Substitutions in a minibinder against a DUF1492 domain-containing protein

The starting design is a helical minibinder that rests its second and third helices against a DUF1492 domain-containing protein, possibly a single domain of it.

Target: MCYIVTDKELSKQAKEYFAQIRKTDRLIQRLTDTVQTLRSSLTSQSYELNPDKVQTSGPKNTLEETVAKIVDLEADINRRIEELVDMKQEAFTMISRIPDLDQQNILIGRYIQLKKWEDIALEVNFSIQWVYELHWKGLLAFSQANSEFFRNREKQSATG

Starting design: DDDDDDRRRAAREVRRILREIARRLRRGEATEEDRRIARAAMKFGIRSNNFDLFFAASILYQELSQ

Predicted complex (target, then binder):
Amino acid sequence: MCYIVTDKELSKQAKEYFAQIRKTDRLIQRLTDTVQTLRSSLTSQSYELNPDKVQTSGPKNTLEETVAKIVDLEADINRRIEELVDMKQEAFTMISRIPDLDQQNILIGRYIQLKKWEDIALEVNFSIQWVYELHWKGLLAFSQANSEFFRNREKQSATG
Amino acid sequence: DDDDDDRRRAAREVRRILREIARRLRRGEATEEDRRIARAAMKFGIRSNNFDLFFAASILYQELSQ
């Protein structure tokens, strides 16, 4: 039936799965901040436009370059939001397979809602130590409830 | 400030829309348009950093995608 997999390996497997969601969320935030910076720069550049300007290379093309970069980054942000929606929907479905509802709630709060540990503890009315315990148990249950998913990823990695 | 109030108002309106979709779904009257709206609400939740709204919309979207 199965290979012996340690609790440490199961926990690491689940943490690595959730890390990809966090990375995508962080990237979207950074790209959004970059767009805000560029839009502020664009406002300053627009005051420098002059109808008498000669169309030459150099600083005069900076406005068009900034607009083009904003357009490209907004498109990239939109694509990555679509990816994050799919990633979170998949993760939510996989969390829902865990039998223990408290463990589900901890994982949802931490990895779908991205809440701080202290806020999760207040919402569920558990000690922070018990929340950490439920989290660790939840990671193990997540891997166990979704073992076929992770076995398929391991086969693909081993052959590649 | 005014931006925070606008964001809260928008979130309340999106949640109202999700409740209307949920009622249609329970009556067997949900449409493909309702599914698209639920997905848009998920994107709104991400863009507005409102993960409770994202979560509510994601449950509904999953049900509508059955």
């Amino acid at each position: 039936m199965c290979y012996i997999v340690t609790d440490k390996e199961l926990s690491k497997q689940a943490k690595e799965y959730f890390a990809q969601i966090r990375k995508t969320d962080r990237l979207i935030q950074r790209l959004t901040d970059t767009v805000q910076t560029l839009r502020s720069s664009l406002t300053s550049q627009s005051y420098e436009l002059n109808p008498d300007k000669v169309q030459t290379s150099g600083p005069k093309n900076t406005l068009e370059e900034t607009v083009a970069k904003i357009v490209d980054l907004e498109a990239d942000i939109n694509r990555r939001i679509e990816e994050l929606v799919d990633m979170k929907q998949e993760a939510f479905t996989m969390i829902s397979r865990i039998p223990d509802l408290d463990q589900q709630n901890i994982l949802i709060g931490r990895y779908i809602q991205l809440k701080k540990w202290e806020d999760i503890a207040l919402e569920v009315n558990f000690s922070i130590q018990w929340v950490y315990e439920l989290h660790w148990k939840g990671l193990l249950a997540f891997s166990q409830a979704n073992s076929e998913f992770f076995r398929n990823r391991e086969k693909q990695s081993a052959t590649g | 400030d005014d931006d925070d109030d606008d964001r809260r108002r928008a979130a309340r309106e999106v949640r109202r829309i999700l409740r209307e979709i949920a009622r249609r779904l329970r009556r067997g009257e949900a449409t493909e348009e309702d599914r698209r709206i639920a997905r848009a609400a998920m994107k709104f939740g991400i863009r507005s950093n409102n993960f409770d709204l994202f979560f509510a919309a994601s449950i509904l979207y999953q049900e509508l995608s059955q």

The binder's second helix pairs basic side chains with the target's Glu74, Glu82 and Asp86 and covers its Ile81, Leu84 and Val85. The third helix lays phenylalanines along the target's Phe92, Ile108, Ile112 and Gln113. All structures and effects on binding described here come from computation, not experiment. Each mutant is made from, and compared with, the working design, meaning the best so far. Substituted residues are always the binder's.

1. What happens with glutamine in place of Arg39 and alanine in place of Ile46? The arginine forms salt bridges with the target's Glu82 and Asp86, and the isoleucine covers Ile81, Leu84 and Val85. The mutant ranks far lower and has no reliable modelled pose. Losing charge pairing and hydrophobic bulk together probably undermines the second helix's hold, though neither substitution can be singled out.

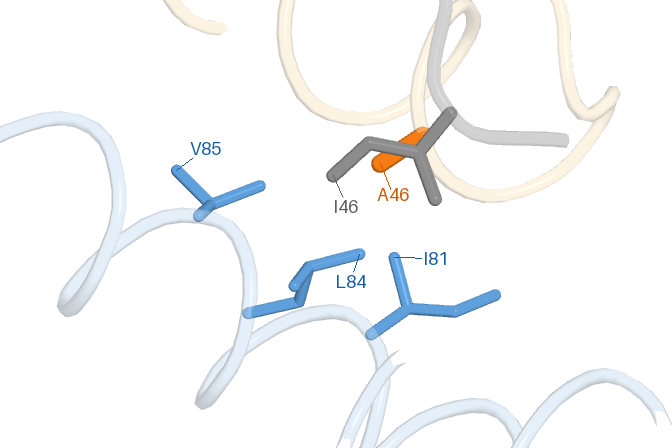
Alanine in place of Ile46 near Ile81, Leu84 and Val85, with the old side chain gray, the new one orange and target residues blue. Each close-up shows one of several predicted models, with close polar atoms joined by dashes; the description keeps to bonds found in a majority of the models.

2. How does glutamine fare in place of Phe54, which lies against the target's Lys88 and Ile112? It ranks about level and is not kept. Gln54 hydrogen-bonds to Lys88, perhaps offsetting the lost packing.

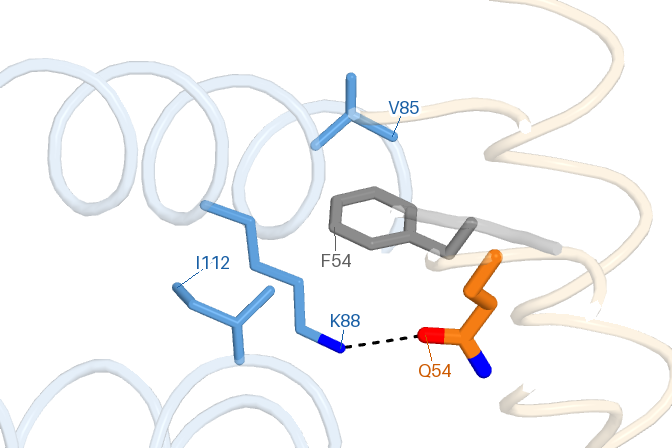
Glutamine in place of Phe54, with the target's Val85, Lys88 and Ile112.

3. Phe51 touches the target's Gln113 and Leu114, so what does serine do in its place? The mutant is predicted to bind better and becomes the working design. Ser51 keeps only the Gln113 contact. A small polar residue may suit this spot, though the contacts alone do not explain the gain.

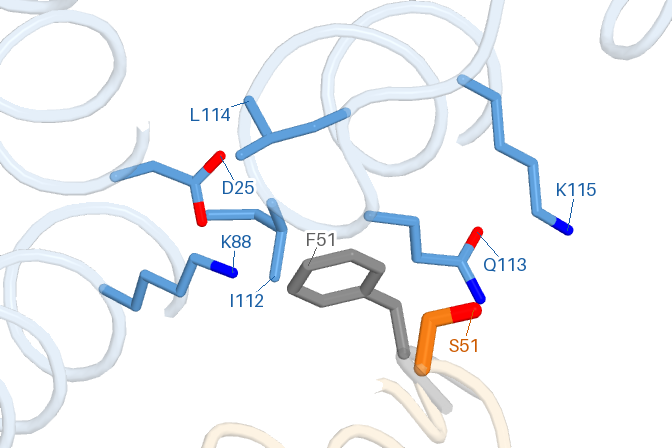
Serine in place of Phe51, near the target's Gln113, Leu114 and Lys115.

4. Gln62 touches the target's Phe92 and hydrogen-bonds to Thr93. What comes of tyrosine in its place? The ranking hardly moves, and the glutamine stays. Tyr62 meets Phe92 without the hydrogen bond, while the binder's Ile59 loses touch with Phe92, suggesting an even trade.

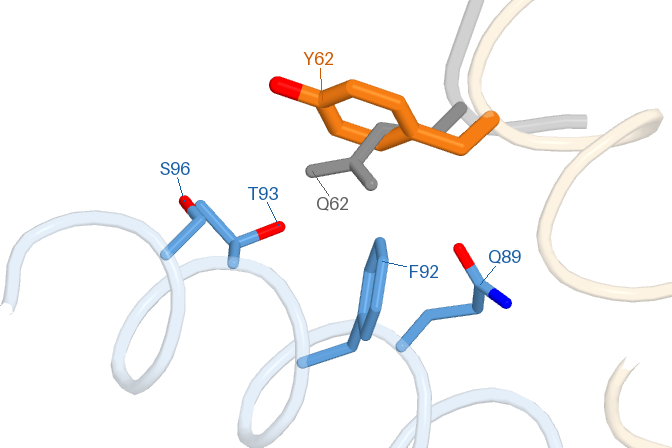
Tyrosine in place of Gln62, with the target's Gln89, Phe92, Thr93 and Ser96.

5. What about aspartate in place of Met42 and leucine in place of Lys43? The methionine contacts the target's Val85 and Gln89, while the lysine lies along Ile81 and pairs with Glu82. This mutant underperforms badly in silico, and its placement cannot be modelled with confidence. Adding negative charge and removing positive charge beside an acidic surface is a likely cause.

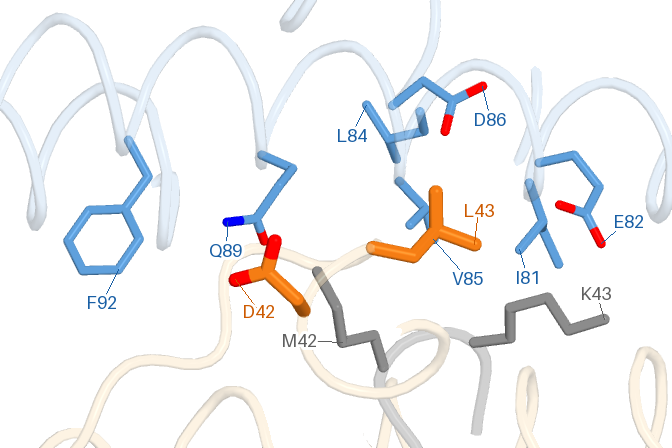
Aspartate in place of Met42 and leucine in place of Lys43, overlaid on the earlier pose near the target's Ile81, Glu82, Val85 and Gln89.

6. How does asparagine do in place of Lys43, the partner of the target's Ile81 and Glu82? It ranks worse. Asn43 still touches Ile81 and hydrogen-bonds to Glu82, but a neutral amide is probably a poor replacement for the salt bridge.

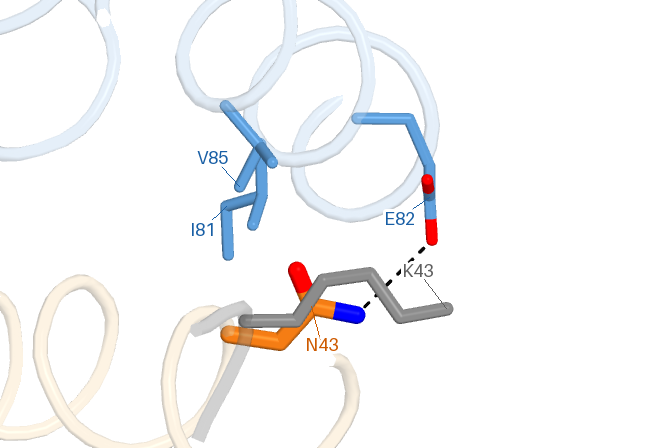
Asparagine in place of Lys43, with the target's Ile81, Glu82 and Val85.

7. What follows from leucine in place of Gln62, which contacts the target's Phe92 and Thr93? Predicted binding is essentially unchanged, so the working design stands. Leu62 rests on Phe92, and nonpolar contact may make up for the missing hydrogen bond.

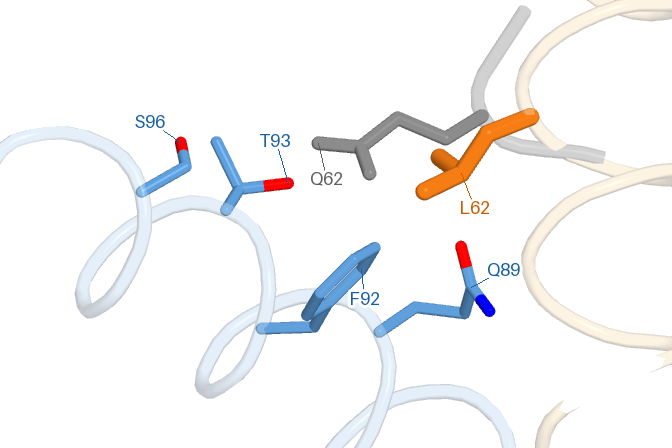
Leucine in place of Gln62, near the target's Phe92 and Thr93.

8. Asn49, in the loop between the binder's second and third helices, has no lasting contact with the target. What does arginine do in its place? The mutant ranks far higher and is carried forward. Arg49 forms a salt bridge with the target's Asp25, apparently anchoring the loop through its length and charge. The binder's Arg47 also picks up the target's Ile77.

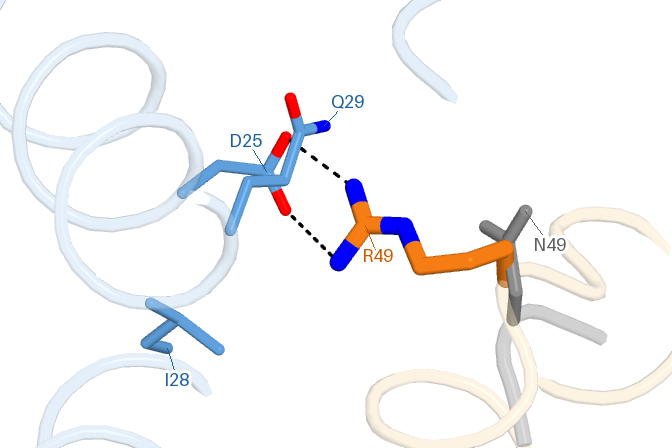
Arginine in place of Asn49, with the target's Asp25, Ile28 and Gln29.

9. Gln62 now hydrogen-bonds to the target's Thr93 and the backbone of Gln89, besides touching Phe92. How does glutamate fare in its place? It is predicted to bind worse. Glu62 retains only Phe92, which the binder's Ile59 no longer reaches. A carboxylate cannot donate hydrogen bonds as the amide does, and its charge may sit poorly beside the ring.

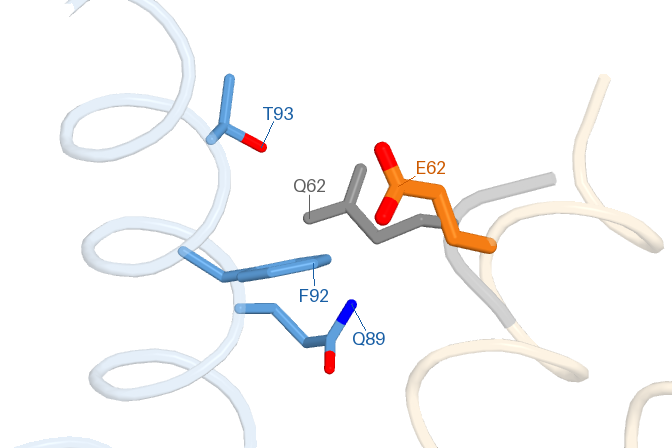
Glutamate in place of Gln62, with the target's Gln89, Phe92 and Thr93.

10. What results from tyrosine in place of Arg39 and isoleucine in place of Ser51? The arginine contacts the target's Glu82, Asp86 and Val85, and the serine touches Gln113. The pair ranks much worse. Tyr39 keeps only Val85, Ile51 still meets Gln113, and the binder's Asp52 loses a salt bridge to the target's Lys115. Lost charge pairing is a plausible cause, but the substitutions cannot be separated.

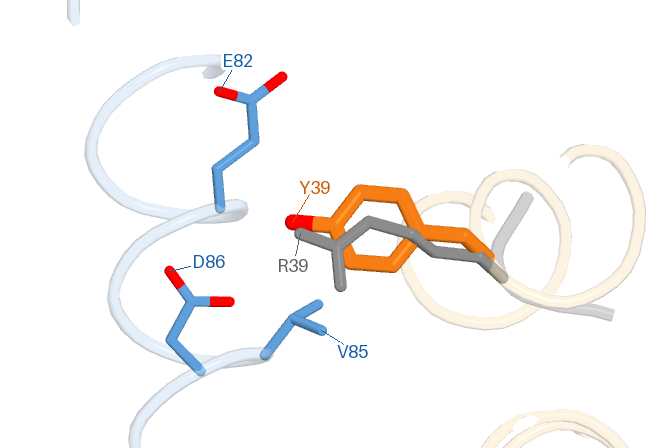
Tyrosine in place of Arg39, with the target's Glu82, Val85 and Asp86.

11. And phenylalanine in place of Gln62, which contacts the target's Gln89, Phe92 and Thr93? This mutant underperforms in silico. Phe62 touches only Phe92, which seemingly does not repay the hydrogen bonds glutamine makes in this working design.

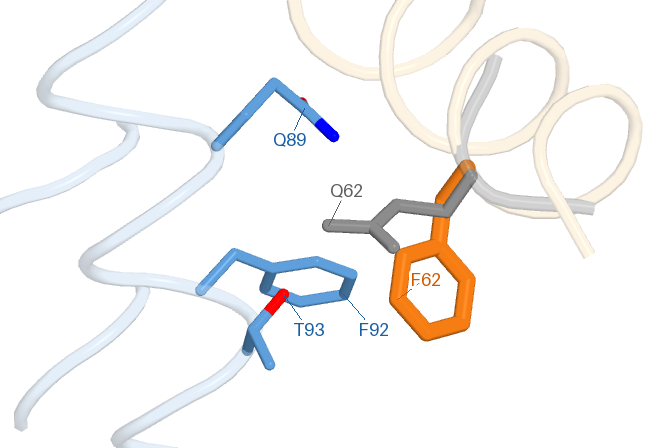
Phenylalanine in place of Gln62, with the target's Gln89, Phe92 and Thr93.

12. Arg49 pairs with the target's Asp25. What does serine do in its place? The mutant ranks lower. Like the original asparagine, Ser49 finds no stable partner, supporting the idea that this position needs reach and positive charge.

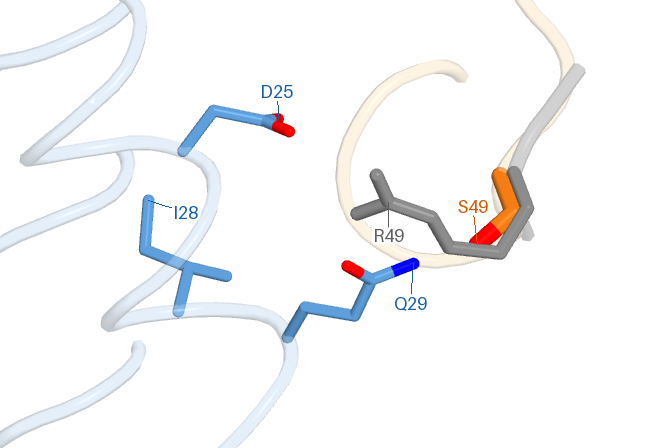
Serine in place of Arg49, with the target's Asp25, Ile28 and Gln29.

13. What happens with asparagine in place of both Asp52 and Phe55? The aspartate bonds with the target's Gln113 and Lys115, though it lies near the like-charged Glu123, and the phenylalanine contacts Phe92, Ile108 and Gln113. Predicted binding is far worse. Asn52 makes no consistent contact, and Asn55 keeps only Gln113. The lost salt bridge, the lost hydrophobic cover or both could be responsible.

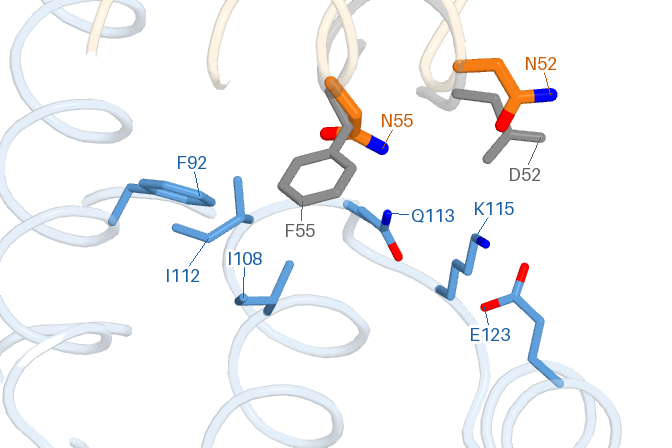
Asparagine in place of Asp52 and Phe55, near the target's Phe92, Ile108, Gln113, Lys115 and Glu123.

14. How about leucine in place of Phe55 and tyrosine in place of Gln62? Both old residues touch the target's Phe92, with Phe55 also meeting Ile108 and Gln113, and Gln62 bonding to Gln89 and Thr93. The mutant outperforms the working design in silico and replaces it. Leu55 keeps Ile108 and Gln113, Tyr62 lies against Phe92 and Thr93, and the binder's Ser58 gains a hydrogen bond to Gln89. The smaller leucine may let the helix settle differently. Tyrosine alone was neutral in an earlier design, but leucine is untested alone, so the credit belongs to the pair.

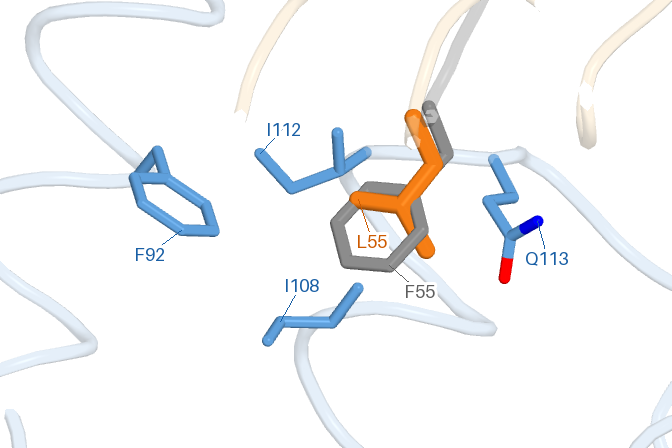
Leucine in place of Phe55, with the target's Phe92, Ile108, Ile112 and Gln113.

15. Ser58 hydrogen-bonds to the target's Gln89. What does valine do in its place? The mutant ranks better and is kept. Val58 nestles against the target's Phe92, and the binder's Tyr62 gains a hydrogen bond to Ser96. Nonpolar cover for the ring appears to be worth more than the serine's bond.

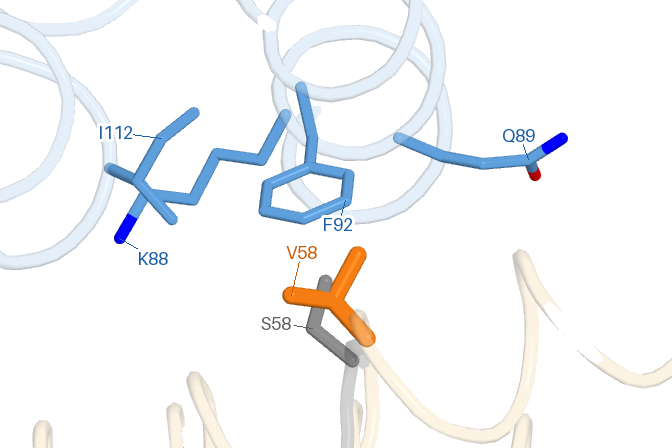
Valine in place of Ser58, near the target's Gln89 and Phe92.

16. Tyr61 rests on the target's Gln89, so what comes of alanine in its place? It ranks much the same, and the tyrosine stays. Ala61 only grazes Gln89, but the binder's Arg39 and Met42 now reach that residue and may compensate.

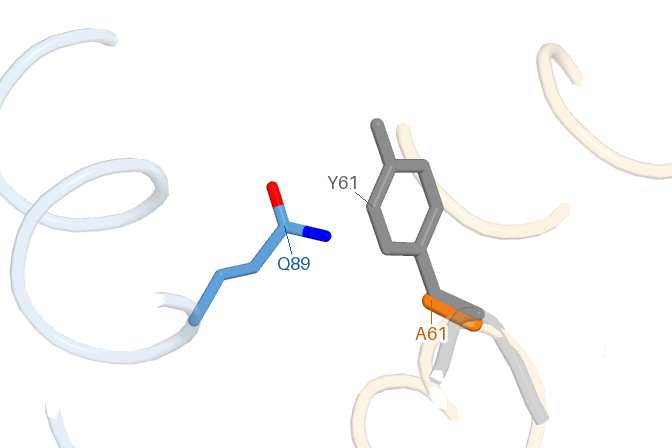
Alanine in place of Tyr61, with the target's Gln89.

The best design overall is mutant 15, which carries Arg49, Ser51, Leu55, Val58 and Tyr62. It is predicted to bind far better than the starting design, with a confidently modelled interface.

Final design: DDDDDDRRRAAREVRRILREIARRLRRGEATEEDRRIARAAMKFGIRSRNSDLFLAAVILYYELSQ

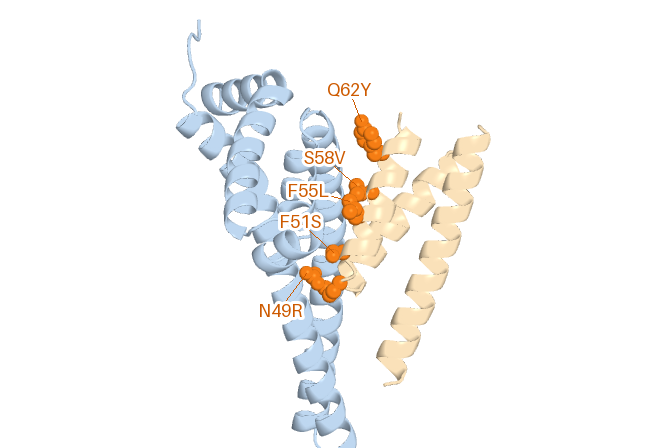
The final complex, with the target pale blue, the binder pale orange and side chains that differ from the start as orange spheres.

Against this target, the predictions favor positive charges around a hydrophobic center. The clearest cases are binder Arg49, facing the target's Asp25, and binder Lys43, facing Glu82. Binder Arg39, Met42, Ile46 and Asp52 also seem worth keeping, though each was changed only in a pair. Arg39 serves the target's Glu82 and Asp86, Met42 and Ile46 cover the patch around Val85, and Asp52 meets Lys115.

On the binder's third helix, the predictions favor serine over phenylalanine at 51, valine at 58 against the target's Phe92, and leucine at 55 together with tyrosine at 62. Positions 54 and 61 tolerate the replacements tried. They disfavor short neutral residues at 43 and 49, glutamate or phenylalanine at 62, and combinations that strip away both salt bridges and hydrophobic cover.